# Shaping a nanobody against a HicB-like antitoxin

The target is a HicB-like antitoxin domain-containing protein from Pannonibacter, or possibly one domain of it: MIRYVAFLHQDEGPGYGISFPDFPGCISAGDTLDEAIQMGTEALGFHTEVMREYGEVIPAPRDLDAILADESLAEWREGATFTHVPLIMDKGA

The starting binder is a nanobody (VHH): EVQLVESGGGLVQPGGSLRLSCAASGFLFALFLMSWVRQAPGKGLEWIGRIDILGNTDYNPSLKSLVTISRDNSKNTLYLQMNSLRAEDTATYYCATPKEYSPSELDYDYWGQGTTVTVSS

The two are predicted to dock like this:
Amino acid sequence: MIRYVAFLHQDEGPGYGISFPDFPGCISAGDTLDEAIQMGTEALGFHTEVMREYGEVIPAPRDLDAILADESLAEWREGATFTHVPLIMDKGA
Amino acid sequence: EVQLVESGGGLVQPGGSLRLSCAASGFLFALFLMSWVRQAPGKGLEWIGRIDILGNTDYNPSLKSLVTISRDNSKNTLYLQMNSLRAEDTATYYCATPKEYSPSELDYDYWGQGTTVTVSS
Repeated sequence: MIRYVAFLHQDEGPGYGISFPDFPGCISAGDTLDEAIQMGTEALGFHTEVMREYGEVIPAPRDLDAILADESLAEWREGATFTHVPLIMDKGA
Repeated sequence: EVQLVESGGGLVQPGGSLRLSCAASGFLFALFLMSWVRQAPGKGLEWIGRIDILGNTDYNPSLKSLVTISRDNSKNTLYLQMNSLRAEDTATYYCATPKEYSPSELDYDYWGQGTTVTVSS
């Protein structure tokens, strides 16, 4: 099962944001940590489905060690909690 | 290259409604979360809300009953519907999009130039 690193940030309000360093712009949110992860999992699946429809190459997942070592991501990962989110493919795909 | 262009602003009477548009180009609009932000004259930026790629919306609690955000990915266009407008809704309205998440609801990588709404009798 292919998994991508996700960043979880607590909003200035009560909610949580989820984003993916391997997929700039793939951002979702939830009122709780669990909801944010659930919404992020759905967003990742949709994001990659749209990429395939546009003929875009889906990037290989970077592992957490590579993400933490990448200085270009330092500002983005600041204050984040990290998790792994599976890419869930629609069975009709 | 990335361009966001707001339109639909103008003069409206109190109690009126207005729909703003944000035309996007230079990127795959369908793959990006989009937000609306406004700035009243002499005031700071105020977050209105956002819509993710799945169509899920999240709003500033103080504005939630007055605004609706929608998107049409086939037209690369983001919308803001505003109802029951008041003088305090006079502001420049911006659409914006992030490449990366920020805990600040006002920190975006790309911004439009804004469209001005004036609510006055």

The target site includes a helical face bearing Phe46, His47, Val50, Met51 and Tyr54, a Pro24–Gly25 loop leading to Ile27, and a region around His9, Asp11 and Glu12.

All structures and binding outcomes here are predictions from a modeled interface, not measurements. Numbering is sequential along each chain, without an antibody scheme. Every mutation is made in the binder's parent sequence, the best design so far.

## The binding loops

What does Phe32Tyr do in CDR1? Predicted affinity is about the same, so the parent sequence stays. Neither version can be placed reliably on the target, leaving the role of the added hydroxyl unknown.

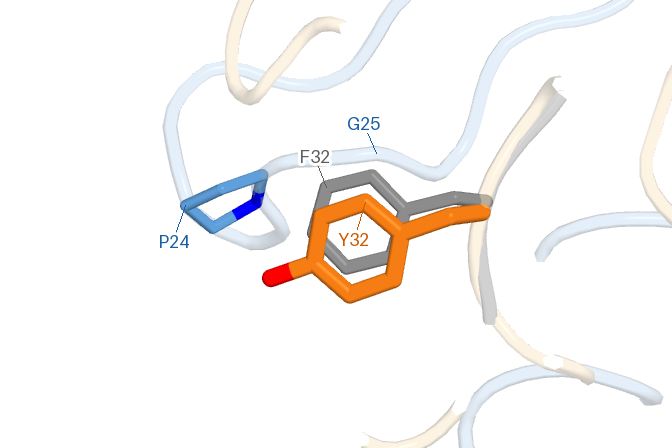
Phe32Tyr is shown near target Pro24 and Gly25, with the old side chain gray, the new one orange and target residues blue. Throughout, dashed lines are the polar contacts of just the one model drawn; the description keeps to bonds found in a majority of the models.

How does Ile53Arg fare in CDR2? The design is predicted to bind worse and is dropped. A compact hydrophobic side chain becomes long and charged, but there are no dependable contacts to explain the result.

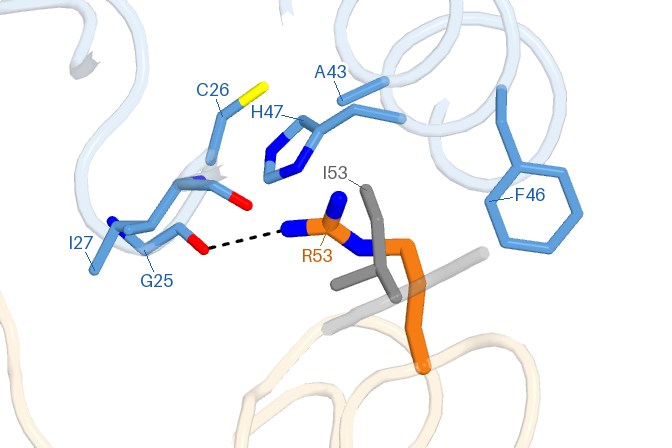
Ile53Arg is shown with target Ile27, Ala43, Phe46 and His47.

What comes of Asp52Glu/Tyr101Val, in CDR2 and CDR3? Predicted affinity decreases, and neither mutation is kept. An acid lengthens and an aromatic ring disappears, but the binder's placement remains uncertain and the effects cannot be separated.

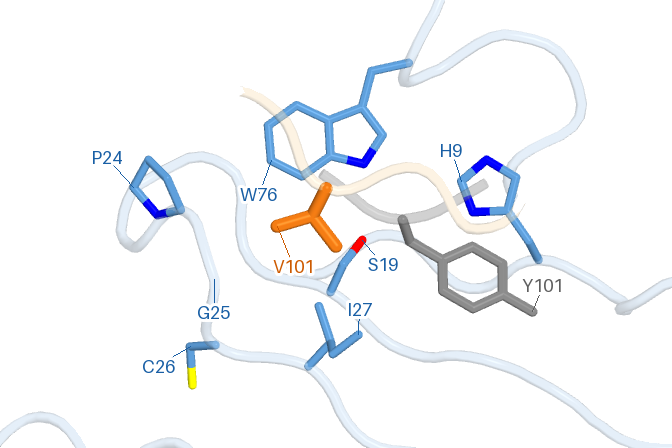
Tyr101Val is shown with target His9, Ser19, Ile27 and Trp76.

What about Pro98Ser, at the base of CDR3? This design is predicted to bind better and becomes the parent sequence. The binder now has a well-defined placement, although Ser98 only grazes target Gly25 and Ile27. The benefit may be indirect: replacing proline frees the backbone and restores its amide hydrogen, which could help neighboring residues settle against the target.

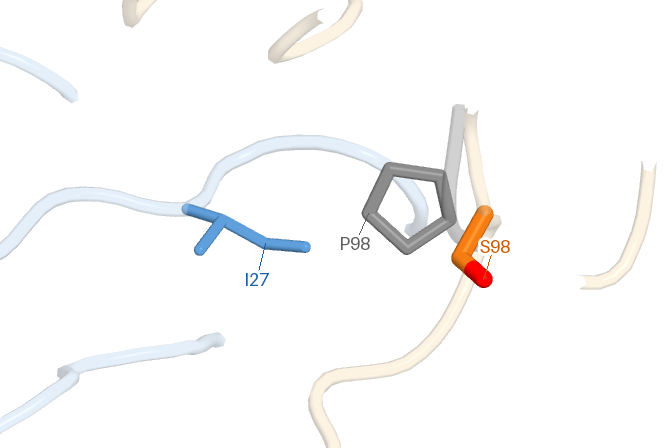
Pro98Ser is shown beside target Ile27.

How does CDR3 respond to Lys99Val/Tyr101Thr? Predicted affinity decreases sharply, and the pair is discarded. In the parent sequence, Lys99 rests on target Pro24 and shares a backbone hydrogen bond with Gly25. Binder Tyr101 lies against target His9, Gly17 and Ile27 and hydrogen-bonds to Asp11. With both replaced, the placement becomes uncertain again, perhaps because short, branched side chains cannot span these surfaces.

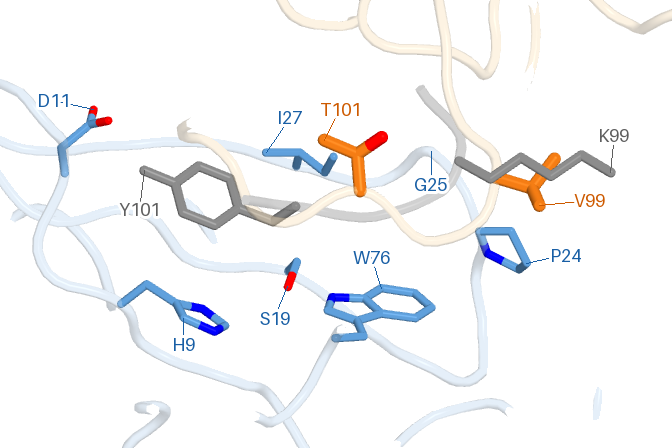
Lys99Val/Tyr101Thr is shown with target His9, Asp11, Pro24, Gly25 and Ile27.

## CDR1 and CDR2 along the target helix

What follows from Leu28Thr in CDR1? Predicted binding is essentially unchanged, and leucine stays. Leu28 packs against target Tyr54 and Glu56, whereas threonine keeps the Tyr54 contact and hydrogen-bonds to Glu56. Elsewhere, binder Ile53 loses its packing on target Ala43. The polar gain may roughly offset the lost packing.

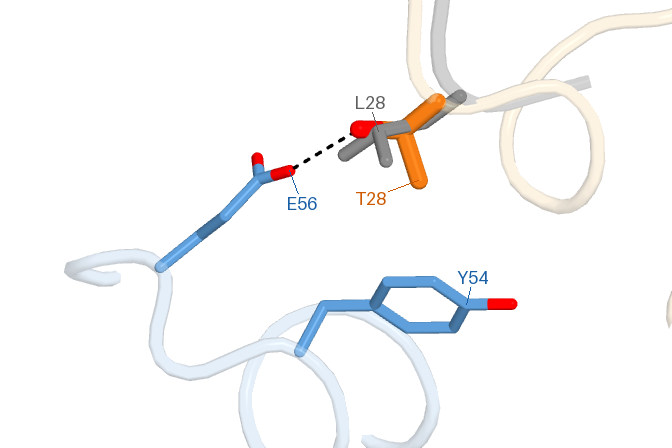
Leu28Thr is shown with target Tyr54 and Glu56.

What is the effect of Ile53Val in CDR2? The design is predicted to bind about as well as the parent sequence, which is retained. Isoleucine touches target Ala43, Phe46 and His47, while the shorter valine gives up His47. Binder Leu31 gains a backbone hydrogen bond to that histidine, possibly compensating.

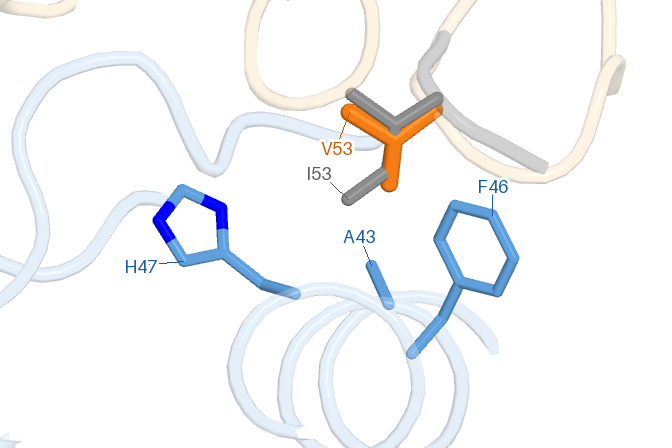
Ile53Val is shown with target Ala43, Phe46 and His47.

What happens with Leu33Lys/Leu54Lys, in CDR1 and CDR2? Predicted affinity holds roughly steady, and the leucines stay. Leu33 packs on target Ile27 and pairs backbones with Gly25, whereas Lys33 hydrogen-bonds to the Ile27 backbone. Leu54 touches target Glu42, Ala43 and Phe46, of which Lys54 keeps only Phe46. Binder Ile53 and Pro103 lose some packing too. The contacts do not explain why these losses cost so little.

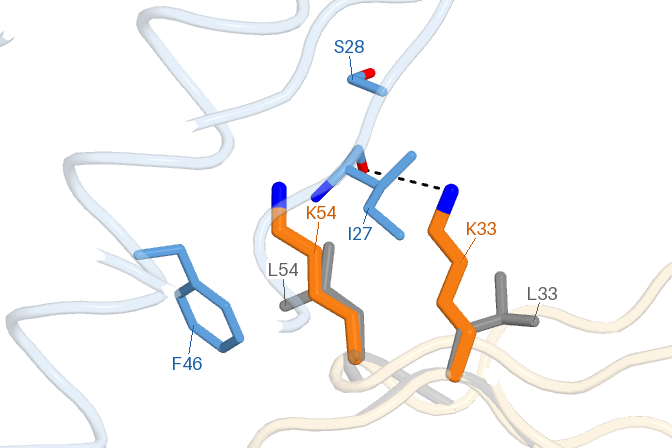
Leu33Lys/Leu54Lys is shown with target Ile27, Ser28 and Phe46, with the old binder overlaid on the new pose.

## CDR3 and CDR1 across the site

Where does Ser104Gln in CDR3 lead? Predicted affinity hardly moves, so serine remains. Ser104 only brushes target Glu12, and glutamine finds no lasting partner, suggesting that this side chain contributes little to the interface.

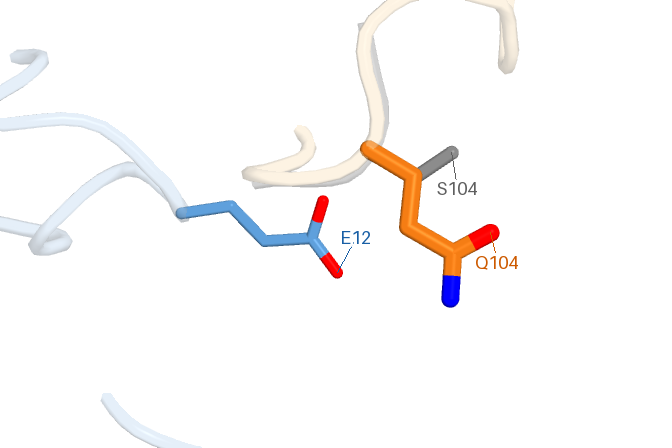
Ser104Gln is shown near target Glu12.

How does Phe32Tyr/Glu100Gly fare? Predicted affinity increases, and both mutations enter the parent sequence. In CDR1, Tyr32 keeps phenylalanine's contact with target Gly25 and also reaches Pro24. In CDR3, Glu100 leans on target Trp76, whereas glycine only skims Ser19, Ile27 and Trp76.

Broader ring packing, a more flexible loop or the removal of a negative charge could each help. Phe32Tyr alone makes little difference in the starting sequence, but that binder has no settled placement, so the credit here remains unassigned.

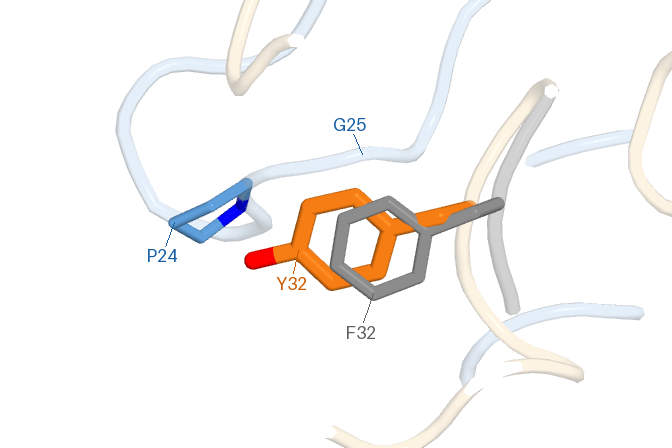
Phe32Tyr is shown with target Pro24 and Gly25.

What does Leu31Tyr do in CDR1? The design is predicted to bind far worse and is set aside. Both side chains sit against target His47, Val50 and Met51, so the contacts alone do not explain the drop. The larger, rigid ring may fit this largely nonpolar helical patch less comfortably than leucine.

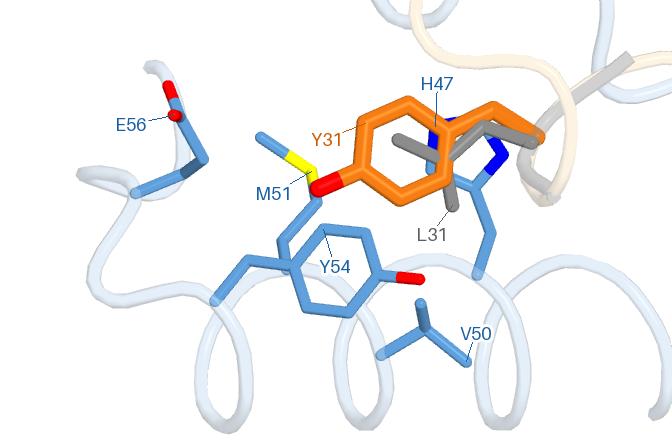
Leu31Tyr is shown with target His47, Val50, Met51, Tyr54 and Glu56.

What comes of Ser98Thr/Tyr101Phe in CDR3? There is a large decrease in predicted affinity, and the parent sequence stands. The binder no longer has a reliable placement. Phenylalanine lacks the hydroxyl that presumably makes Tyr101's hydrogen bond to target Asp11. Threonine adds a branch where Ser98 lightly meets target Gly25 and Ile27. Either small change, or both, could be responsible.

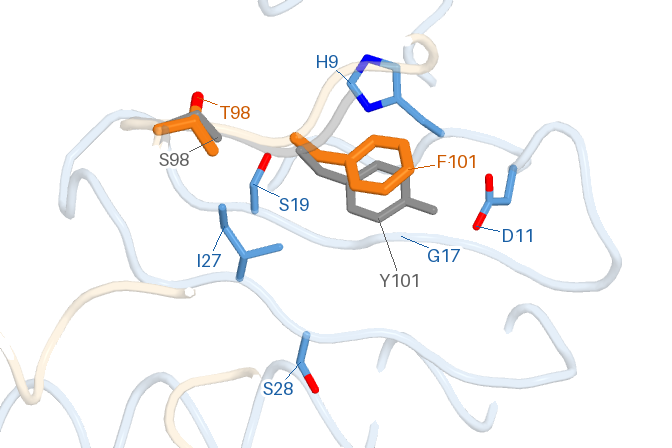
Ser98Thr/Tyr101Phe is shown with target His9, Asp11, Gly17, Ser19 and Ile27.

What about Glu105Arg, farther along CDR3? It is predicted to bind far better and is carried forward. Glutamate has no stable contact with the target, while arginine forms a salt bridge with target Asp11. Binder Tyr101 now packs against Asp11 too, and binder Pro103 gains a backbone hydrogen bond with target Glu12. Reversing the charge probably turns repulsion from this acidic loop into attraction, drawing CDR3 closer.

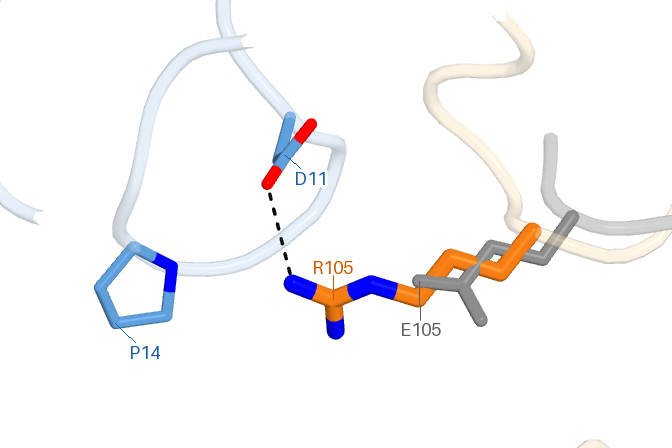
Glu105Arg is shown with target Asp11 and Pro14.

## The target's Pro24–Gly25 loop and nearby strands

How does CDR1 respond to Tyr32Ile? Predicted affinity decreases steeply, so tyrosine stays. Isoleucine still touches target Gly25 but loses Pro24, and binder Leu33 loses its backbone hydrogen bond with Gly25. A new hydrogen bond from binder Asp52 to target Ser28 does not make up the difference. An aromatic ring at position 32 may help hold the adjacent backbone in place.

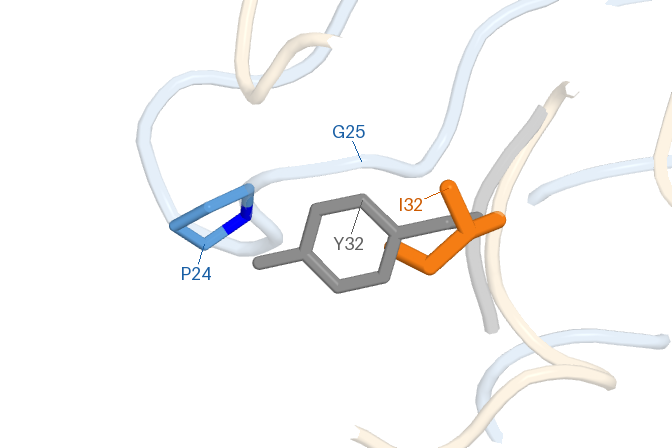
Tyr32Ile is shown with target Pro24 and Gly25.

What follows from Asp52Gln in CDR2? This design is predicted to bind much worse and is not kept. Aspartate makes only glancing contact with target Ile27 and Ser28, as does glutamine, which also grazes Ala29. Such faint contacts leave the loss unexplained, though extra length or the missing charge might matter.

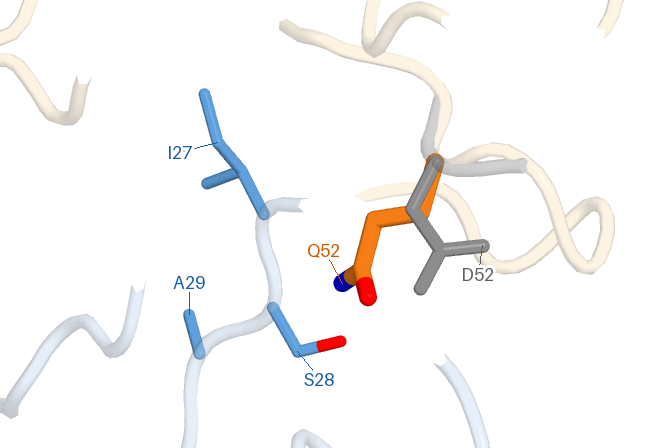
Asp52Gln is shown with target Ile27, Ser28 and Ala29.

What happens with Asp52Gly/Tyr101His? Predicted affinity decreases greatly, and both mutations are dropped. The complex loses its defined arrangement. Histidine may be too short to reproduce tyrosine's packing on target His9, Asp11, Gly17 and Ile27 along with its hydrogen bond to Asp11. Glycine could also loosen CDR2, so neither mutation can be blamed alone.

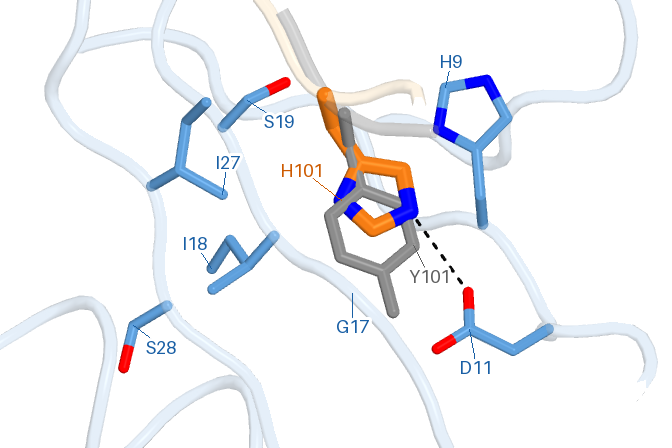
Tyr101His is shown with target His9, Asp11, Gly17 and Ile27.

What is the effect of Lys99His in CDR3? Predicted binding is much the same, and lysine remains. Histidine gives up target Trp76 but preserves the packing on Pro24 and the backbone hydrogen bond with Gly25. Those preserved contacts appear to matter more than lysine's reach or charge.

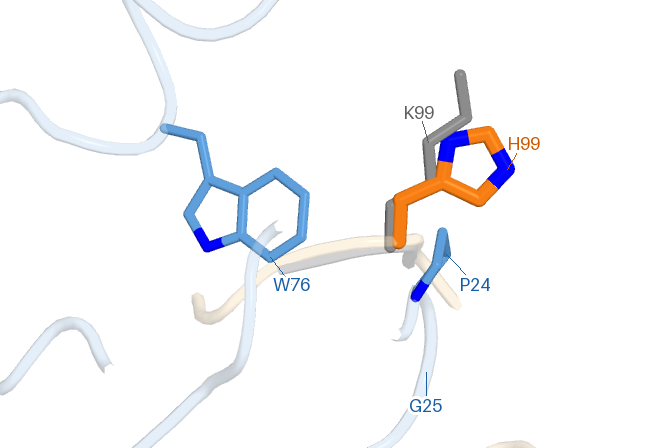
Lys99His is shown with target Pro24, Gly25 and Trp76.

What does Tyr101Pro do in CDR3? The design is predicted to bind worse, so tyrosine is retained. Proline keeps target His9 but trades Asp11, Gly17 and Ile27 for Ser19 and Trp76, losing the hydrogen bond to Asp11. Binder Arg50 gains a salt bridge with target Asp11, and binder Asp52 a hydrogen bond to target Ser28, which may cushion the loss.

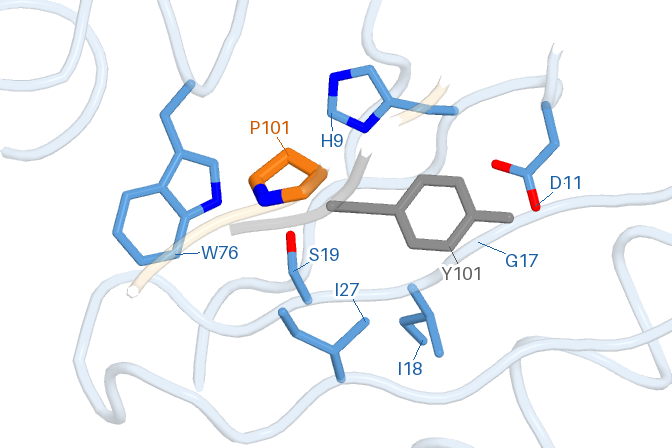
Tyr101Pro is shown with target His9, Asp11, Ser19, Ile27 and Trp76.

## The whole interface

The best design carries Phe32Tyr/Pro98Ser/Glu100Gly/Glu105Arg, has a confidently modeled interface and is predicted to bind far better than the start: EVQLVESGGGLVQPGGSLRLSCAASGFLFALYLMSWVRQAPGKGLEWIGRIDILGNTDYNPSLKSLVTISRDNSKNTLYLQMNSLRAEDTATYYCATSKGYSPSRLDYDYWGQGTTVTVSS

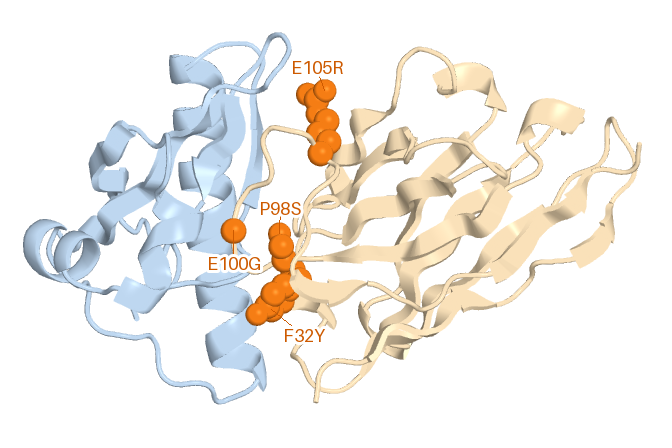
The final complex is shown with the target pale blue, the binder pale orange and side chains that differ from the start as orange spheres.

What does this target want from a binder? At its acidic Asp11–Glu12 loop, the predictions favor a positive arginine at binder position 105 and a tyrosine at 101 that both packs and hydrogen-bonds. They prefer serine to proline at 98, and favor Gly100 together with Tyr32.

Around target Pro24 and Gly25, they favor an aromatic ring at binder position 32, with backbone hydrogen bonds from positions 33 and 99. Along the helix, binder Leu31, Ile53 and Leu54 provide aliphatic packing, while Leu28 and Ala30 meet target Tyr54. The binder tolerates Thr28, Val53, His99, Gln104 or the Lys33/Lys54 pair without predicted gain.

The predictions argue against Tyr31, Ile32, Gln52 and Pro101 in the binder and, with less structural support, Arg53. Every design that replaces Tyr101 is predicted to bind worse, although only proline is tested alone.